# Antibody Fv variants against a bacterial structural protein

The target is a bacterial structural protein: MENSQFTDRSLPRGIRNNNPGNIEKTGDAWQGLASVQPDSRFFTFSDPVYGVRALAKIIRNYRDRYGINTVQGIINRWAPPIENNTGAYVQAVASAVGVGPTEPLTWDAGQLRALVSSIIHHENGQQPYSMALIDDGISRAGWA

The starting Fv, with each chain numbered sequentially, is: VH: QVQLVQSGAELKKPGSSVKVSCKASGYTENVPYLNWVKQAPGQGLEWIGRIDIFIGEAHYNQDFKDKATLTVDKSTNTAYMELSSLRSEDTAVYYCARSVKGVIVDWGQGTLVTVSS VL: DIQMTQSPSTLSASVGDRVTITCKASENIYNDLSWYQQKPGKAPKLLIYGASNRLTGVPSRFSGSGSGTDFTLTISSLQPDDFATYYCGQQSYSGNTFGQGTKVEVK

Backbone model:
């Protein structure tokens, strides 16, 4: 039986799915996936903390696997342009983090919180989660 | 813009295999997903699968998982599709195509594979 | 699998006509629908993404609408360059699924 949130069409898709990063389905297993997967394109998590964790884990992989260390680098990979229109997304996130778009990140807790929160806001048109939930998801992704 | 250039037409006998290449060039700053799409003569578009050029992870249409094998050479941004055990129904134009957020944005010119008994 | 049902299969029209092509998804795909144009001997090309977003360079006579399961491509005043085959497409976990195509041909 599905969670009633998972069918609530008044919620943005990422919020409905507890997947605020809108992480597309793959053959990979993620911690905290819901037992039902009602969205045909995006994973559904059982709790938003797992969706935040997954988002934070992907950003950590960008740093660790690809050496990506700037807001521009992250957003260009996260939301590659169909046309060259990703610039507004980059600017909004960079402003929220308090860095230039190509300024190397220090990856401190404040930057991580701002980075994750601003991506969630852009993906969903809102950021409804407490900072405690955001920090918990980041911690669960293994950020030091 | 991204350009996708495919290898040339192939004429094959039943039972053989073929390997089609797709080289991406131009604006490719991120990890492109390359898709392969079949179009048999006079028919519509049928998705075969996609591959992440950067990490080599492939995802297949179930109908093609025993027919097609997708690989990449990360150093040259070139994807390959190998079709095995060719039959006459494999005669088609095969496209490689780049997708972004689930939208196919750029298409290669297509490669005609003809399987003639 | 998500099935995409496109109608009509073939459409005869004259220059200047308003042309409407529909695409129905077997389940809710939100606005995750694209429209493609293909001319004989050529690769398809993207016209519209996200159901209604016209790609830069695509003439304003092309418009897309719909969400959920029912989508429409409209050509407000058909031009000679518009005789082609049109496909809708979507992406899901199992990959991309296309409608069977609509051939728009001269009356």
């Amino acid at each position: 039986m599905e969670n009633s949130q998972f069918t609530d069409r008044s919620l943005p898709r990422g919020i409905r799915n507890n997947n605020p990063g809108n992480i597309e389905k793959t053959g990979d297993a993620w911690q905290g996936l819901a037992s039902v997967q009602p969205d045909s394109r995006f994973f559904t998590f059982s709790d938003p903390v797992y969706g935040v964790r997954a988002l934070a884990k992907i950003i950590r992989n960008y740093r660790d696997r690809y050496g990506i260390n700037t807001v521009q680098g992250i957003i260009n990979r996260w939301a590659p342009p169909i046309e060259n229109n990703t610039g507004a997304y980059v600017q909004a996130v960079a402003s929220a983090v308090g860095v230039g778009p190509t300024e190397p990140l220090t990856w401190d807790a404040g930057q991580l919180r701002a980075l994750v929160s601003s991506i969630i806001h852009h993906e969903n048109g809102q950021q409804p989660y407490s900072m405690a939930l955001i920090d918990d998801g980041i911690s669960r992704a293994g950020w030091a | 813009q991204v350009q996708l250039v495919q290898s040339g037409a192939e004429l094959k006998k039943p039972g053989s295999s073929v390997k089609v290449s797709c080289k991406a060039s131009g604006y490719t700053e991120n990890v492109p997903y390359l898709n392969w799409v079949k179009q048999a003569p006079g028919q519509g578009l049928e998705w075969i699968g996609r591959i992440d050029i950067f990490i080599g992870e492939a995802h297949y249409n179930q109908d093609f998982k025993d027919k097609a094998t997708l690989t990449v050479d990360k150093s040259t941004n070139t994807a390959y599709m190998e079709l095995s055990s060719l039959r006459s129904e494999d005669t088609a134009v095969y496209y490689c195509a780049r997708s972004v957020k689930g939208v196919i944005v750029d298409w290669g010119q297509g490669t005609l594979v003809t399987v003639s008994s | 699998d998500i099935q995409m049902t496109q109608s009509p299969s073939t459409l005869s029209a004259s220059v200047g006509d308003r042309v409407t092509i529909t695409c129905k998804a077997s389940e809710n795909i939100y606005n995750d629908l694209s429209w493609y144009q293909q001319k004989p001997g050529k690769a398809p090309k993207l016209l519209i993404y996200g159901a209604s977003n016209r790609l830069t360079g695509v003439p304003s006579r092309f418009s897309g609408s719909g969400s959920g399961t029912d989508f429409t491509l409209t050509i407000s005043s058909l031009q000679p360059d518009d005789f082609a085959t049109y496909y809708c497409g979507q992406q899901s976990y199992s990959g991309n699924t296309f409608g069977q195509g609509t051939k728009v041909e001269v009356k």

All structures and outcomes here are computed predictions, not experimental measurements.

## 1. Heavy-chain P32N and light-chain S92Y

Heavy-chain P32N with light-chain S92Y is worth a look, because it is predicted to improve binding. The starting Fv cannot be placed reliably on the target, so there are no earlier contacts to compare. Heavy-chain N32, in CDR-H1, hydrogen-bonds to the target R77 backbone and rests against P80. Light-chain Y92, in CDR-L3, lies against target R13, hydrogen-bonding to it through the backbone and also to R16. Either replacement may be responsible, and this variant becomes the parent.

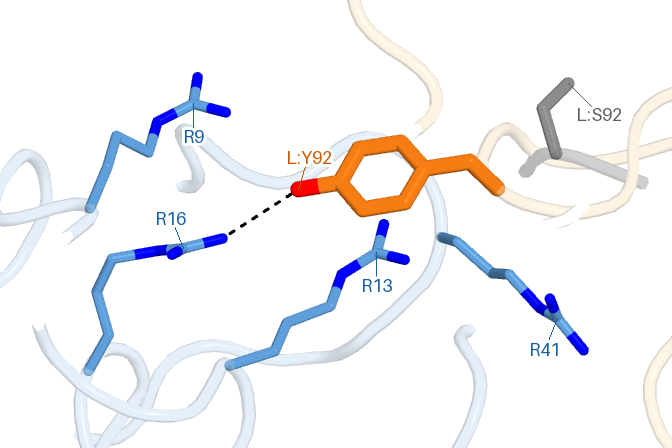
Light-chain S92Y (old side chain gray, new orange) is shown with target R9, R13, R16 and R41 (blue), the old binder overlaid on the new pose. Dashes in these pictures mark polar contacts in a single prediction; a bond that most other predictions lack is treated as absent in the text.

## 2. Heavy-chain N30H and light-chain S94F

If the parent undergoes heavy-chain N30H and light-chain S94F, the complex is expected to form more readily. Heavy-chain H30 keeps the asparagine's contact with target P81 and hydrogen bond to N84, but leaves P80. The larger light-chain F94 reaches target T26 as well as R41. Heavy-chain R98 also gains hydrogen bonds to the target backbone at P81 and I82. Both replacements carry forward.

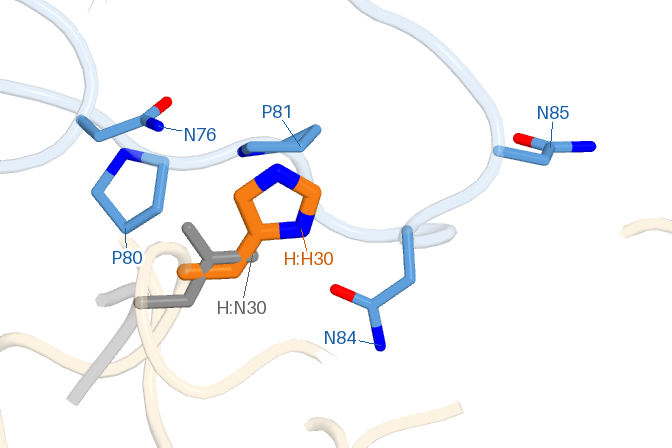
Heavy-chain N30H is shown with target N76, P80, P81 and N84.

## 3. Heavy-chain N32W, F54A and R98Y

According to the structural model, heavy-chain N32W, F54A and R98Y greatly decrease binding. The variant has no reliable placement. In the parent, heavy-chain N32 and R98 hydrogen-bond to the target backbone, while heavy-chain F54, in CDR-H2, covers target Y66, I68 and R77. Disturbing any of these could explain the result. The parent stays.

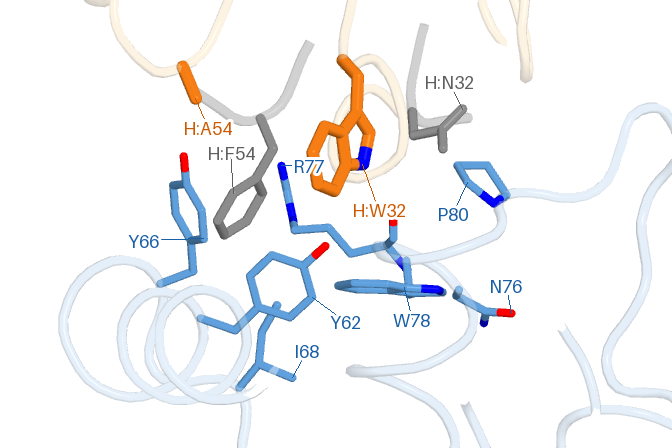
Heavy-chain N32W and F54A are shown with target Y66, I68, R77 and P80.

## 4. Heavy-chain R98N and light-chain Q91Y

Heavy-chain R98N with light-chain Q91Y merits a look, because it impairs predicted binding. In CDR-H3, heavy-chain N98 loses the arginine's hydrogen bonds to target P81 and I82, probably because it is too short. Light-chain Y91 keeps the bond to target R41, which uses the binder's backbone. Neither replacement is kept.

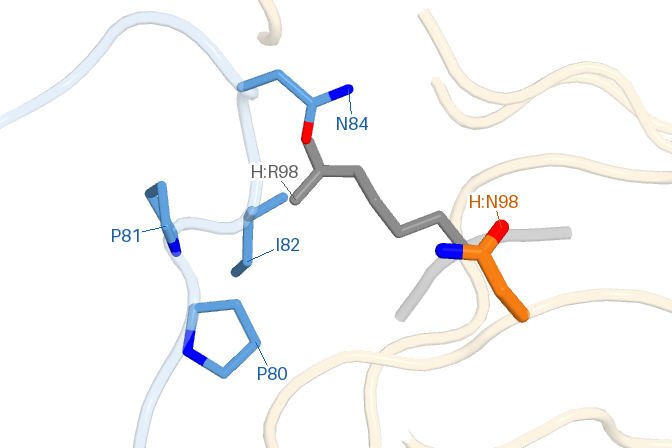
Heavy-chain R98N is shown with target P80, P81, I82 and N84.

## 5. Heavy-chain R50N, light-chain D32N and F94W

With heavy-chain R50N and light-chain D32N and F94W, the complex is expected to form much less readily. Heavy-chain N50 removes a positive charge near target R41 but also the salt bridge to E24, plausibly a poor trade. Light-chain N32 loses a marginal contact with target R13, and light-chain W94 keeps target R41 but leaves T26. The parent is unchanged.

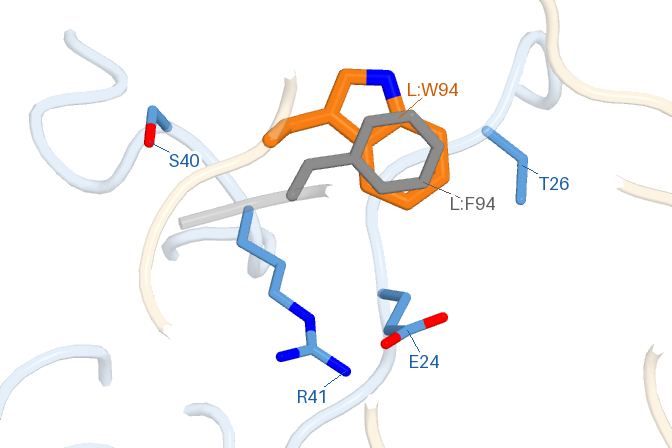
Light-chain F94W is shown with target E24, T26, S40 and R41.

## 6. Heavy-chain N32D and light-chain Y92W

In the model, heavy-chain N32D with light-chain Y92W sharply decreases binding. Heavy-chain D32 loses the hydrogen bond to the target R77 backbone, consistent with aspartate lacking the amide's donor group. Light-chain W92 still lies against target R13 but, without the tyrosine hydroxyl, no longer hydrogen-bonds to R9 or R16. The variant is dropped.

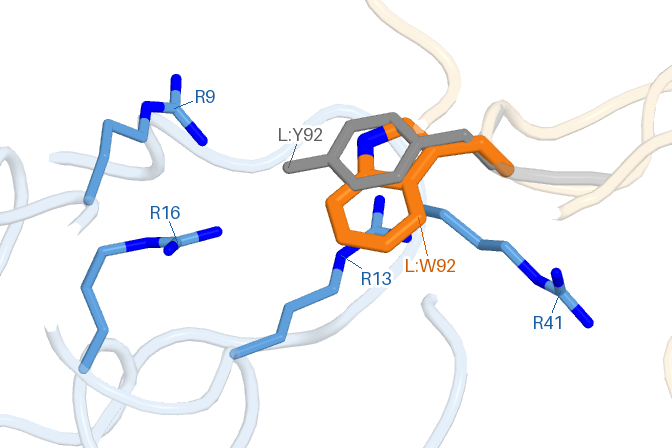
Light-chain Y92W is shown with target R9, R13, R16 and R41.

## 7. Heavy-chain F54G and light-chain D32E

Heavy-chain F54G with light-chain D32E is of interest because it is predicted to impair binding. Without the ring, heavy-chain G54 only grazes target Y66 and R77 and loses I68, which likely leaves this patch poorly covered. Light-chain E32 loses the aspartate's faint contact with target R13. The parent stays.

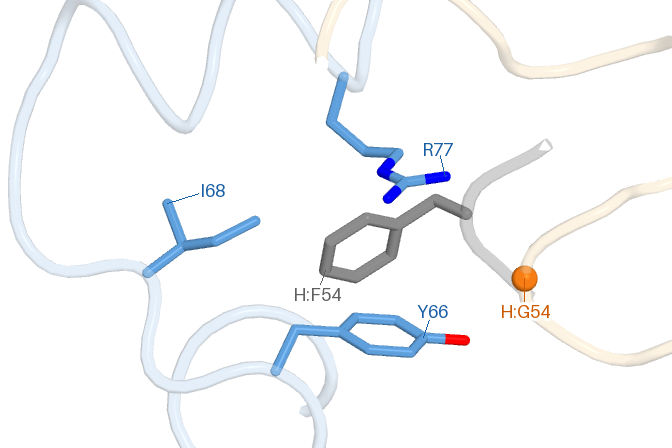
Heavy-chain F54G is shown with target Y66, I68 and R77.

## 8. Heavy-chain H30N and F54W

If the parent undergoes heavy-chain H30N and F54W, the modelled complex forms less readily. Heavy-chain N30 touches target P80 instead of P81 and N84. Heavy-chain W54 retains target R77 but loses Y66 and I68, suggesting that the bigger ring fits poorly. Heavy-chain R98 also loses its bonds to the target backbone. Neither replacement carries forward.

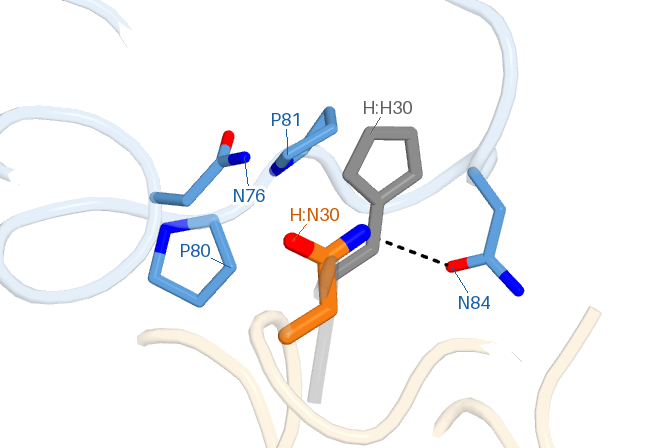
Heavy-chain H30N is shown with target N76, P80, P81 and N84.

## 9. Heavy-chain H30I and F54L

According to the structural model, heavy-chain H30I with F54L increases binding. Heavy-chain I30 gives up the hydrogen bond to target N84 and sits against N76 and P81, while heavy-chain Y27 gains a hydrogen bond to target N76. Heavy-chain L54 keeps target Y66 and R77 but loses I68. Aliphatic side chains may fit these surfaces better, though the mixed gains and losses do not clearly explain the result. This variant becomes the parent.

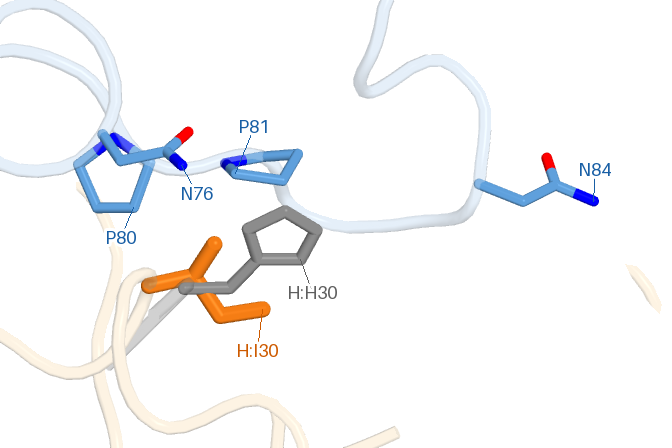
Heavy-chain H30I is shown with target N76, P80, P81 and N84.

## 10. Heavy-chain L54F and light-chain Y92D

Heavy-chain L54F with light-chain Y92D is worth a look, because it severely impairs predicted binding. Light-chain D92 loses the tyrosine's contacts with target R13 and R16, despite its complementary charge, and merely brushes S40. Heavy-chain F54 keeps target R77 but not Y66. Since earlier parents carry that phenylalanine, the aspartate is the likelier cause. The parent stays.

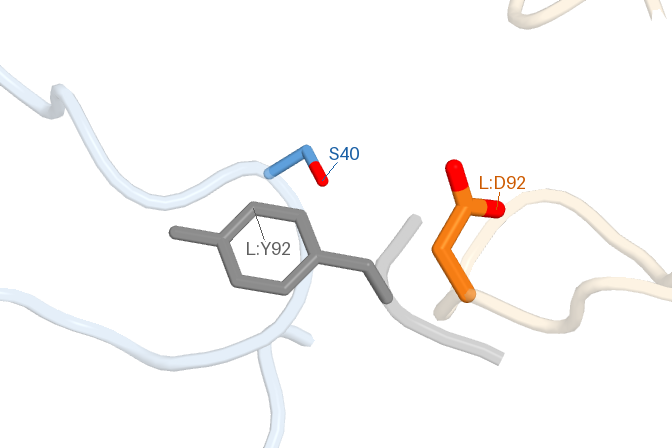
Light-chain Y92D is shown with target S40, the old binder overlaid on the new pose.

## 11. Heavy-chain E29L and I30L

After heavy-chain E29L and I30L, the complex is expected to form far less readily. Heavy-chain L29 meets target I68, whereas the glutamate only skims N76. Heavy-chain L30 keeps target N76 but loses P81, so side-chain shape may matter here. Hydrogen bonds from heavy-chain Y27 to target N76 and from heavy-chain R98 to target P81 also disappear. The variant is dropped.

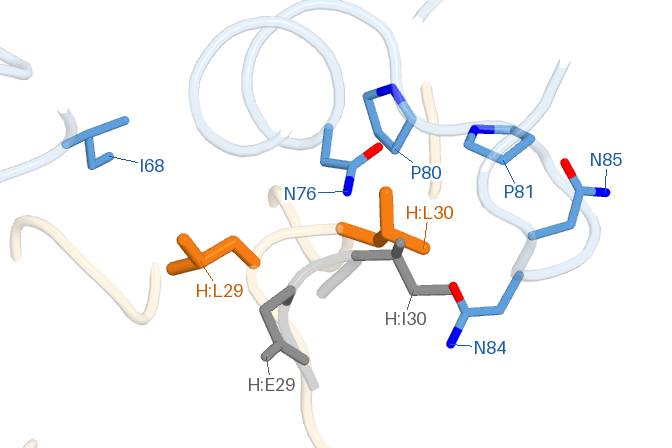
Heavy-chain E29L and I30L are shown with target I68, N76, P81 and N84.

## 12. Light-chain Y30E, Q91A and N96A

In the model, light-chain Y30E, Q91A and N96A increase binding. In CDR-L1, light-chain Y30 hardly reaches target R9, whereas the glutamate forms salt bridges with R9 and R16. Light-chain A91 keeps its backbone bond to target R41, and light-chain position 96 has no stable contact before or after. Heavy-chain R98 and K101 gain bonds to the target backbone at I82 and W78, respectively. Charge pairing is a plausible cause, although no variant isolates it. All three replacements join the parent.

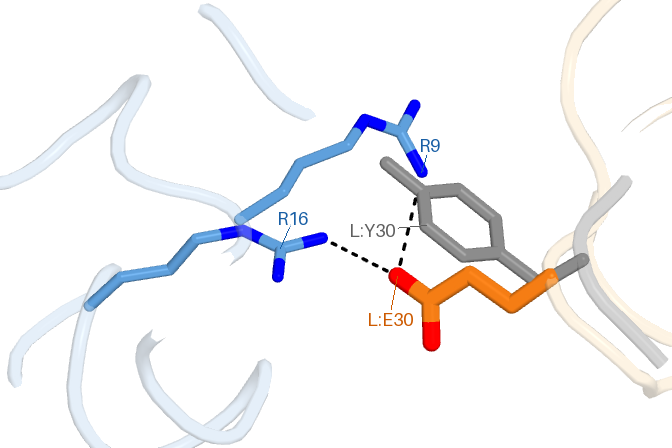
Light-chain Y30E is shown with target R9 and R16.

## 13. Heavy-chain E29N and K101V, light-chain Y92Q

Heavy-chain E29N and K101V with light-chain Y92Q deserve a look, because they are predicted to impair binding greatly. The variant cannot be positioned with confidence. In the parent, heavy-chain E29 scarcely meets the target, but heavy-chain K101 bonds to the target W78 backbone and forms a salt bridge with E123, which a valine side chain cannot do. Losing the light-chain Y92 contacts with target R9, R13 and R16 may add to the cost. The parent stays.

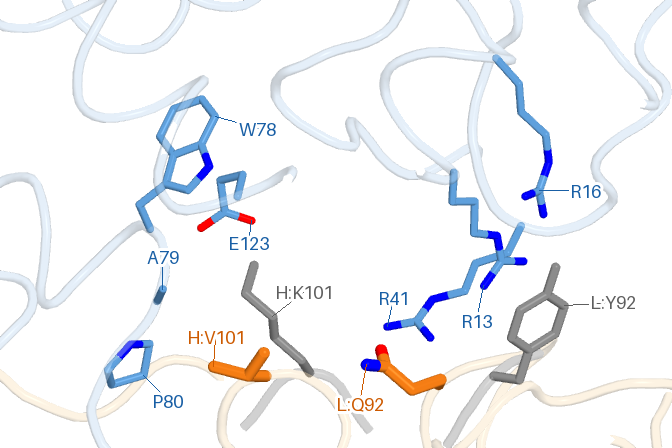
Light-chain Y92Q and heavy-chain K101V are shown with target R13, R16, W78 and E123, the variant overlaid on the parent's pose.

## 14. Light-chain Y92N and F94Y

If the parent undergoes light-chain Y92N and F94Y, the complex is predicted to form much less readily. Light-chain N92 loses target R9, R13 and R16 and only grazes E24 and R41. Light-chain Y94 adds hydrogen bonds to the target backbone at T26 and G27, apparently too little to compensate. The salt bridge between heavy-chain R50 and target E24 also breaks. Neither replacement is kept.

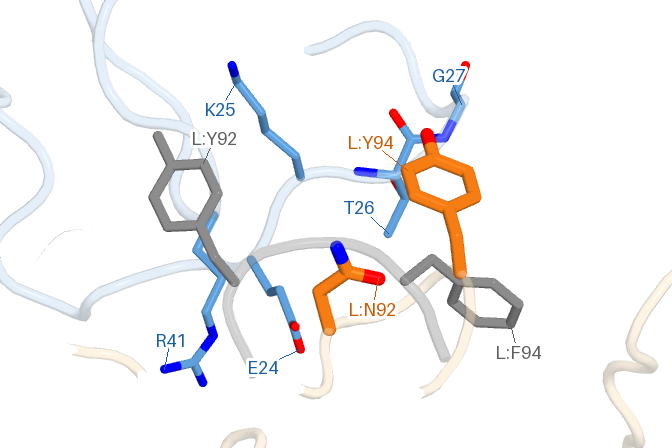
Light-chain Y92N and F94Y are shown with target E24, T26, G27 and R41, the old binder overlaid on the new pose.

## Best design and what the predictions favor

Variant 12 is the best overall, with far better predicted binding than the start. It carries heavy-chain N30I, P32N and F54L and light-chain Y30E, Q91A, S92Y, S94F and N96A.

Its sequence is: VH: QVQLVQSGAELKKPGSSVKVSCKASGYTEIVNYLNWVKQAPGQGLEWIGRIDILIGEAHYNQDFKDKATLTVDKSTNTAYMELSSLRSEDTAVYYCARSVKGVIVDWGQGTLVTVSS VL: DIQMTQSPSTLSASVGDRVTITCKASENIENDLSWYQQKPGKAPKLLIYGASNRLTGVPSRFSGSGSGTDFTLTISSLQPDDFATYYCGQAYYFGATFGQGTKVEVK

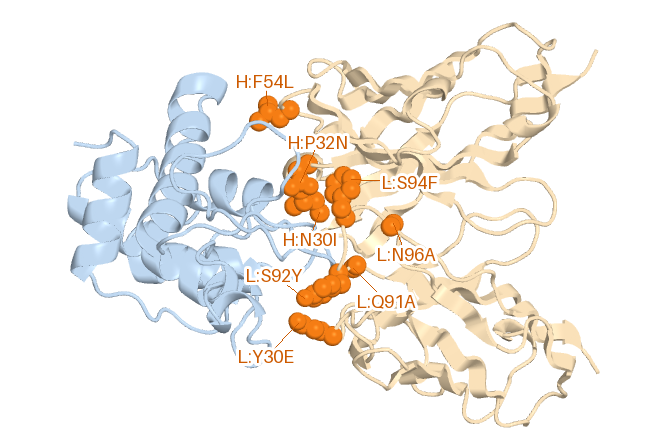
The final complex shows the target in pale blue, the binder in pale orange and the replaced side chains as orange spheres.

Replacements always come in groups here, so single-position preferences are inferences. At the target's R9, R13 and R16 cluster, the predictions favor an acidic light-chain E30 and the ring and hydroxyl of light-chain Y92. Every variant replacing that tyrosine fares far worse.

Along the target backbone from R77 to I82, they favor hydrogen-bond donors: heavy-chain N32, R98 and K101. Charged heavy-chain R50, D52 and K101 pair with target E24, R77 and E123, respectively. Nonpolar contacts complete the fit, with heavy-chain I30 on target P81, heavy-chain L54 on target Y66 and R77, and light-chain F94 on target T26.

The predictions argue against removing the positive charges at heavy-chain 50, 98 and 101, against aspartate or tryptophan at heavy-chain 32, and against very small or very bulky residues at heavy-chain 54.